Researcher: What surface does the binder cover? The target is a GUN4-like domain-containing protein from Chlorophyta, and the binder is an 87-residue minibinder.

Target sequence: MESEAGMDYSTLKGLLAGGEFQAADDETRDLLIRLAGPEAVKRKWVYFTEVKFIPAADLQTMDALWRAASGGKFGYSVQKELWVQNRRYWEKFFKAIDWVQGEHNIYRKWPAGFTYSLKAAKGHLPLTNALRGTQLFKAIMEHPAFEKSKADARPDWLK

Starting binder: GMEALRAELRSIVREAIEIDRRQSGGEHAEELEEYLKEIDASGDDPEKLKNVRFQVSVLIAEDPAFRPNAPRLSKRLEALARAIRAQ

Modelled complex:
Amino acid sequence: MESEAGMDYSTLKGLLAGGEFQAADDETRDLLIRLAGPEAVKRKWVYFTEVKFIPAADLQTMDALWRAASGGKFGYSVQKELWVQNRRYWEKFFKAIDWVQGEHNIYRKWPAGFTYSLKAAKGHLPLTNALRGTQLFKAIMEHPAFEKSKADARPDWLK
Amino acid sequence: GMEALRAELRSIVREAIEIDRRQSGGEHAEELEEYLKEIDASGDDPEKLKNVRFQVSVLIAEDPAFRPNAPRLSKRLEALARAIRAQ
């Protein structure tokens, strides 16, 4: 597990391996806060302008752990893909990942209104709800960590 | 028209700015200012305005600072959603 910030992901890995998805979501939120720096730790939430300073390797590690534990159902990269597929319109995206309910698309009440199991919709977890509103989520979705790698696009003649 | 709809959403966001200042010391100020910019950038595109309206509705529903005002603001946001769909 790669970490530029020197984080230990063994707790998150263990929770995910045990199918403890609510605890894993809580750990993911705590890891994001610690990655955002001492001001976020003191504040106990991540300000969306702090996300660009989080190392890509750390976000990719958390994403890979969520993907591995869910057969590709959960993770930031899965959420990014669904967000783009819904043309980056938040209401359509939140409906697709089951974060809203009813005919008026009312945001689900945290924590009990969400589903912490493999029964949940694709992209439902992690909640990424360390802040209030969509700006933190947008900052994570737009982070360079979730752009396609140049190594993946590398021409065969360079191998 | 679309300017009246933008004006209503702007009014809701400006009220949210004032609530945030009083209740939370302005901790959402940058986010709310971003929504004001997105409203202006929506022009005559109702889907863009609807997208901003939805983002505001999530913040109002989520954050404790807005809890005493959430029923009233959400009602206005729902009325606005219907008005945008009618365009």

Modeller: It covers a patch of helices and loops. The binder's helix 3 lies across the target's aromatic Y89, W90, F94 and Y107, reaching T134. Helix 2 meets the target's F48, T134 and Q135, while binder loops approach W45 and R132. Every structure and every effect on binding here comes from computation, not measurement.

Researcher: Take the starting binder as the template, meaning the best design so far. What does E47Y+F54H do?

Modeller: It is predicted to bind far worse. In the template, helix 3 rests E47 against the target's Y89 and nestles F54 among W90, E91, F94 and V100. The mutant has no reliable docked arrangement. Polar histidine may suit that largely hydrophobic site poorly, but either swap could be responsible.

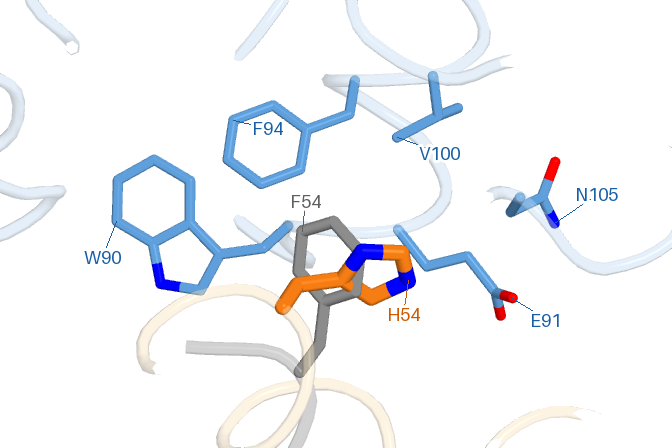
F54H beside the target's W90, E91, F94 and V100, with the old side chain gray, the new one orange and target residues blue. These views use one predicted model apiece and draw its polar contacts as dashes; some don't hold up in repeat predictions, and the text doesn't count them.

Researcher: How about E27D+D63N?

Modeller: The calculation favors it, so it becomes the template. Both loop positions give up salt bridges to the target's R132. D27 still touches W45, N63 hydrogen-bonds to R132, and the binder's E31 gains contact with F48. Those salt bridges seem dispensable, perhaps because exposed charges are already well satisfied by water.

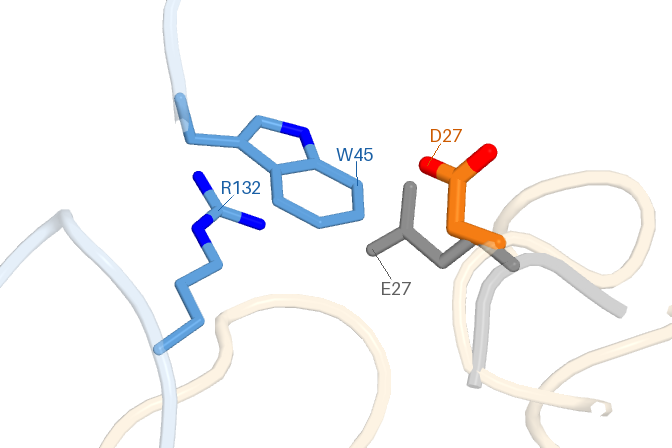
E27D near the target's W45 and R132.

Researcher: And Q55D+L59Y, both in helix 3?

Modeller: That mutant underperforms the template in silico. Q55 hydrogen-bonds to the target's W90 and T134; the shorter aspartate keeps only the T134 bond, and the binder's Y35 loses its own bond to T134. Y59 leans on R132, which leucine only grazed. I suspect the lost hydrogen bonds, though the swaps aren't separated.

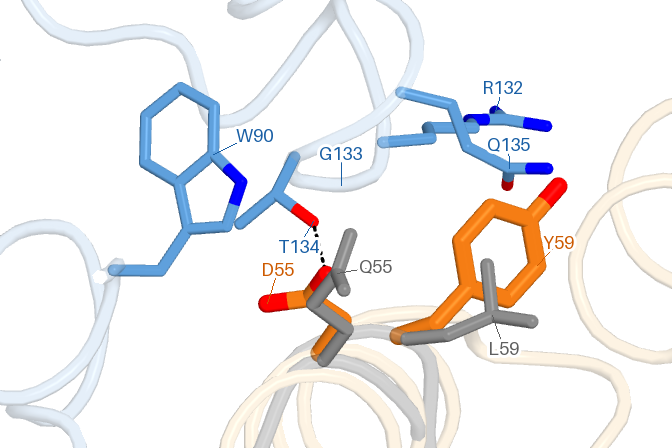
Q55D+L59Y with the target's W90, R132, T134 and Q135.

Researcher: What happens with Q55W alone?

Modeller: It is computed to be strongly unfavorable. Tryptophan touches the target's W90, F94 and T134 but makes neither of glutamine's hydrogen bonds. Helix 2 loses contacts with F48 and Q135, and the binder's E47 leaves Y89. New contacts appear elsewhere, suggesting that the bulky ring shifts the binder.

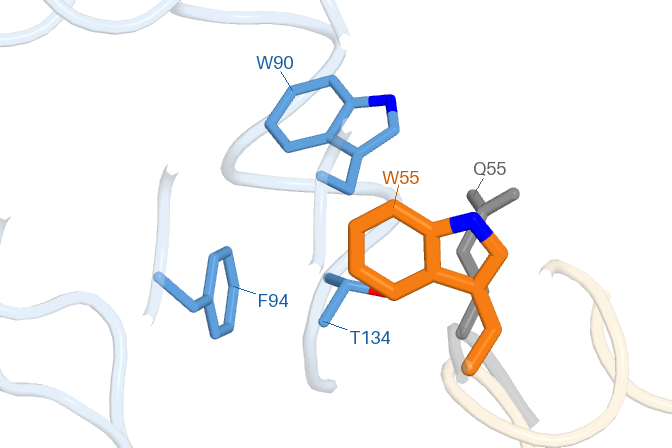
Q55W among the target's W90, F94 and T134.

Researcher: What about N51L?

Modeller: It is far inferior by the score. N51, in helix 3, lies against the target's Y89 and hydrogen-bonds to the backbone of W90. Leucine cannot make that bond and finds no lasting contact. Helix 2 also loses F48 and its bond to T134, while helix 4 gains contacts. The asparagine probably helps set the whole binder's position.

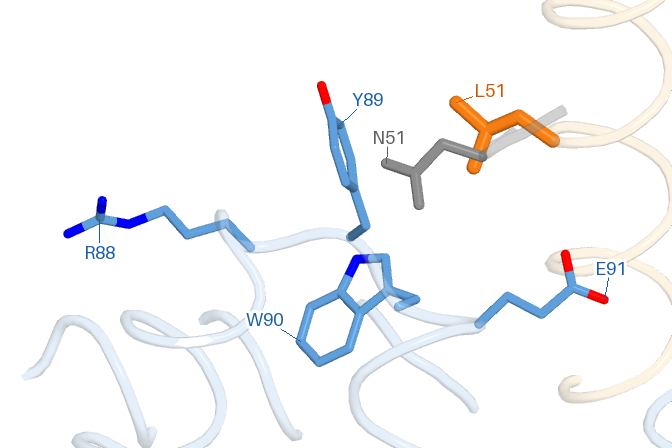
N51L next to the target's Y89 and W90.

Researcher: How does E31R fare in helix 2?

Modeller: The calculation disfavors it. Arginine keeps glutamate's contacts with the target's F48 and Q135, and adds W45 and a backbone hydrogen bond to Q135. The contacts don't explain the result, though positive charge near the target's R132 might be costly.

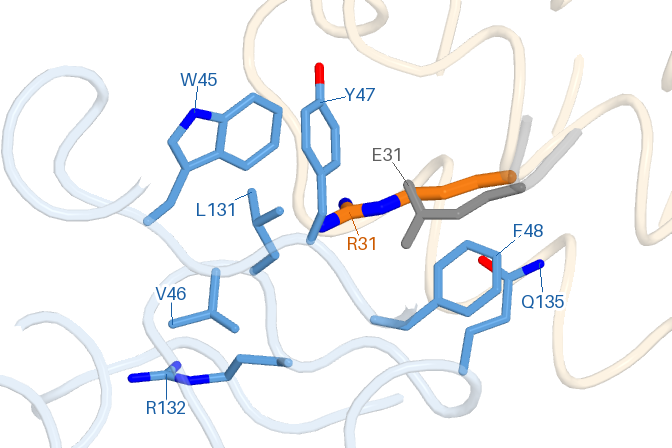
E31R with the target's W45, F48, R132 and Q135.

Researcher: And H28N+F54D?

Modeller: This pair is predicted to bind worse. In the loop, H28 rests on the target's R132, which asparagine hardly reaches. D54 gives up phenylalanine's hydrophobic contacts and puts negative charge near the target's E91. Despite new bonds elsewhere, the binder's Q55 loses its bond to W90, and N63 its bond to R132. Both mutants lacking F54 hint that the ring matters, but each carries another swap.

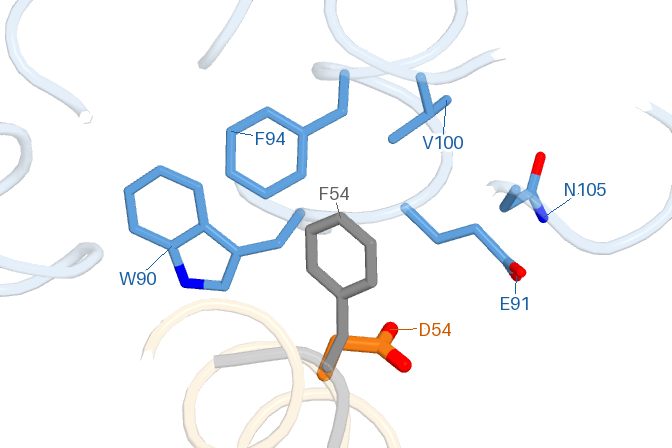
F54D facing the target's W90, E91, F94 and V100.

Researcher: What does E62V do?

Modeller: It outperforms the template in silico and replaces it. E62, in helix 3, hydrogen-bonds to the target's Y107 and the backbone of G133. Valine drops those bonds and fits against Y107, L131 and R132, although the binder's V58 loses touch with Y107. A small nonpolar group plausibly sits there more easily than a charge that must shed water.

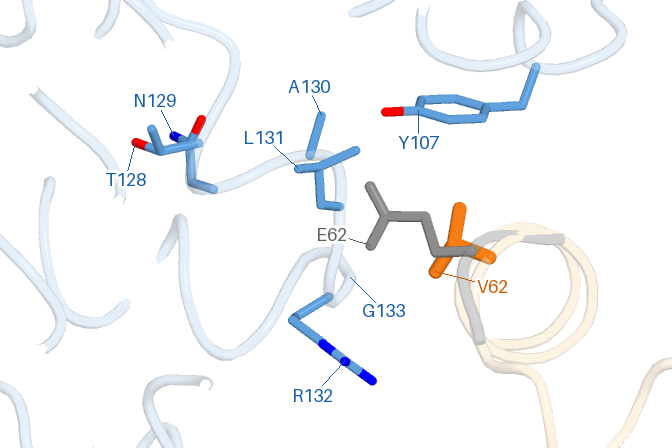
E62V beside the target's Y107, L131, R132 and G133.

Researcher: What about E47I+V58I?

Modeller: The calculation is essentially indifferent, so the template stays. I47 touches the target's Y89 as glutamate did. I58 extends valine's contact with F94 to Y107 and T134. Both helix 3 positions appear to tolerate isoleucine, unless opposing effects cancel.

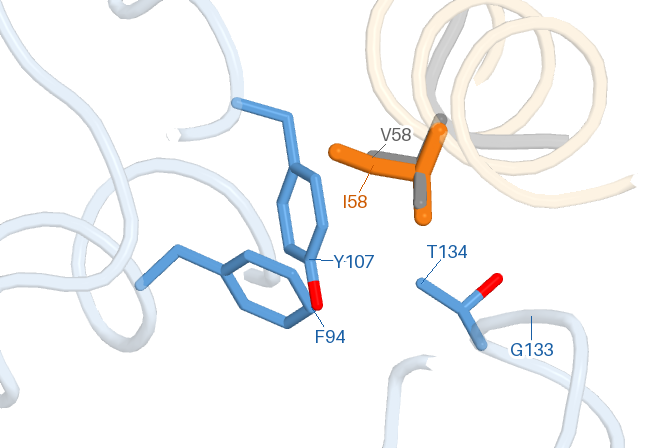
V58I near the target's F94, Y107 and T134.

Researcher: And V62Q+N63E?

Modeller: It is inferior by the score. Q62 keeps valine's neighbors and adds hydrogen bonds to the target backbone at L131 and G133. E63 replaces asparagine's hydrogen bond to R132 with a salt bridge. Burying polar groups may cost more than these bonds repay, which fits the earlier changes at both positions.

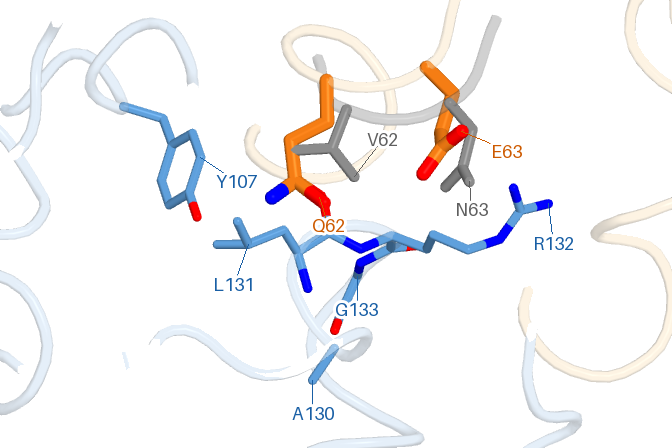
V62Q+N63E with the target's Y107, L131, R132 and G133.

Researcher: How does N51V+Q55I come out?

Modeller: It is computed to be unfavorable. V51 has no stable contact, and I55 merely touches the target's W90, so the hydrogen bonds from both positions disappear. Helix 2 loses F48 and its bond to T134, as with N51L. Even beside aromatic rings, this stretch seems to need polar partners.

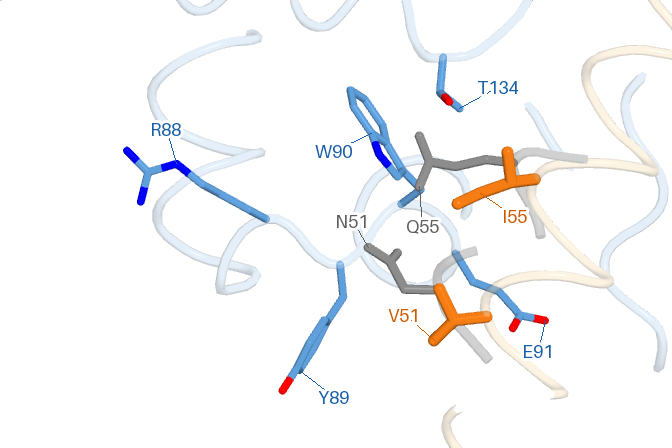
N51V+Q55I near the target's Y89, W90 and T134.

Researcher: What about N63Y?

Modeller: It is predicted to bind about as well as the template, which stays. Tyrosine trades the hydrogen bond to the target's R132 for packing against it and a bond to the G133 backbone. The binder's E38 also gains a bond to Q135. This loop position apparently accepts quite different uncharged residues.

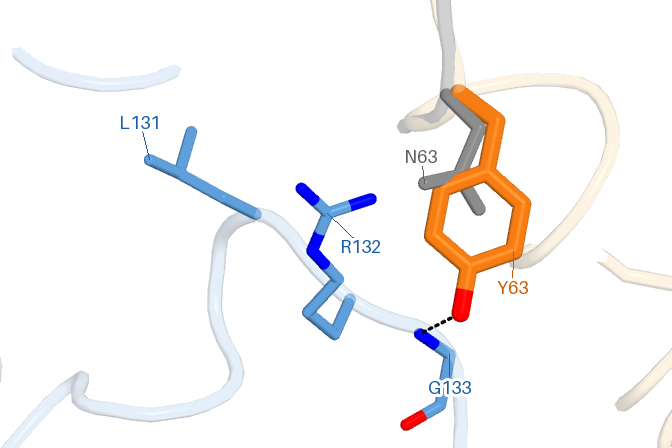
N63Y beside the target's R132 and G133.

Researcher: And E30K?

Modeller: It is neutral in silico, leaving the template unchanged. In this template, helix 2's E30 touches the target's Y47 and F48 and hydrogen-bonds to Y47. Lysine keeps only F48. Either side chain can lay its carbon stretch against a ring, which may matter more here than charge.

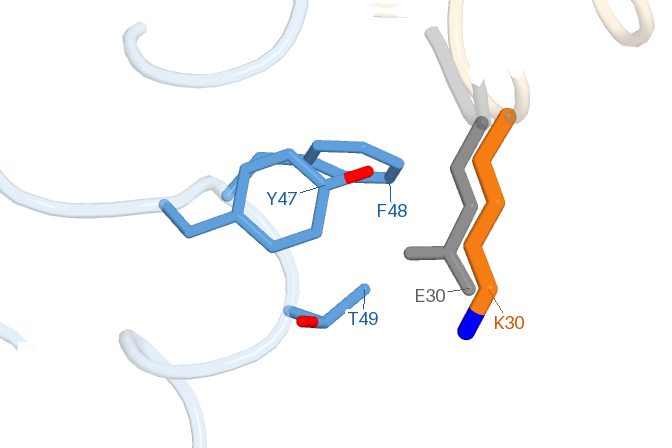
E30K near the target's Y47 and F48.

Researcher: What does E34F+A81R do?

Modeller: It is superior by the score and becomes the template. In helix 2, F34 settles against the target's Q135, which glutamate only brushed. In helix 4, alanine had no consistent contact, whereas the long R81 reaches H104 and forms a salt bridge with E91. The binder's Q55 gains a bond to Q135 and V58 regains Y107, while E31 loses F48. Widening the interface probably helps, but neither swap can be credited alone.

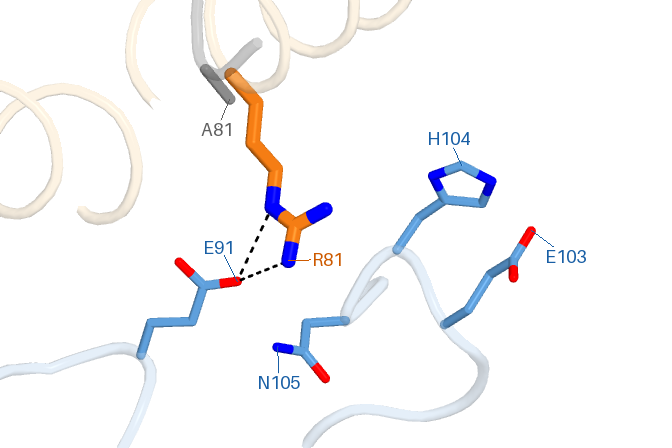
A81R with the target's E91 and H104.

Researcher: And E38Q+V58W?

Modeller: The score is about level, so the template stands. Q38, in helix 2, only skims the target's Q135, where glutamate had no steady partner. W58 keeps F94 and Y107 and exchanges T134 for W99 and G133. Amid other gains, the binder's F54 loses V100, V62 loses Y107, and E78 loses a bond to H104. The large ring seems to redistribute contacts without net benefit.

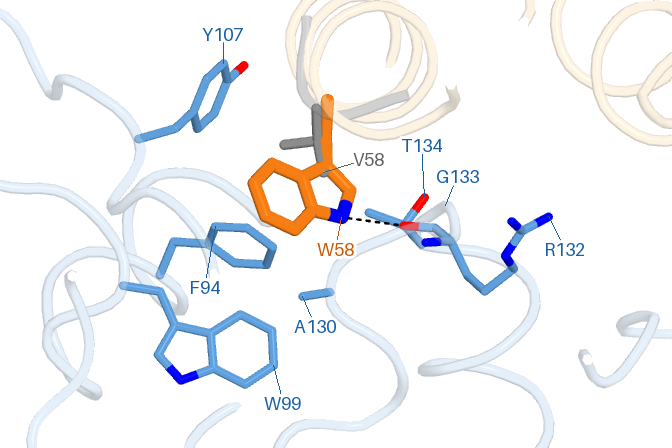
V58W among the target's F94, W99, Y107 and G133.

Researcher: Which design is best overall?

Modeller: The one carrying E27D+E34F+E62V+D63N+A81R. It is predicted to bind far better than the starting binder, with a confidently modelled interface.

Final binder: GMEALRAELRSIVREAIEIDRRQSGGDHAEELEFYLKEIDASGDDPEKLKNVRFQVSVLIAVNPAFRPNAPRLSKRLEALRRAIRAQ

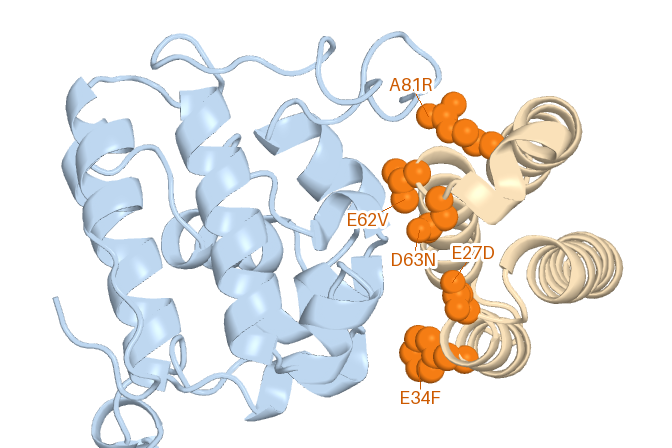
The final complex, with the target pale blue, the binder pale orange and side chains that differ from the start as orange spheres.

Researcher: So what does this target want from a binder?

Modeller: The predictions favor a mixed polar and hydrophobic face on helix 3. Binder positions 51 and 55 suit amides, N51 bonding to the target's W90 backbone and Q55 to W90, T134 and Q135. Position 54 appears to want a hydrophobic ring beside W90, F94 and V100. Position 58 accepts nonpolar side chains of several sizes, and 62 does best with a small nonpolar one against Y107 and L131.

Around that core, the calculation favors D27 with an uncharged residue at 63, and F34 against the target's Q135 together with R81 opposite E91. It disfavors hydrophobic replacements at 51 and 55, arginine at 31, and the pairs that put histidine or aspartate at 54. Extra hydrogen bonds or salt bridges around the target's R132 bring no dependable gain in predicted binding.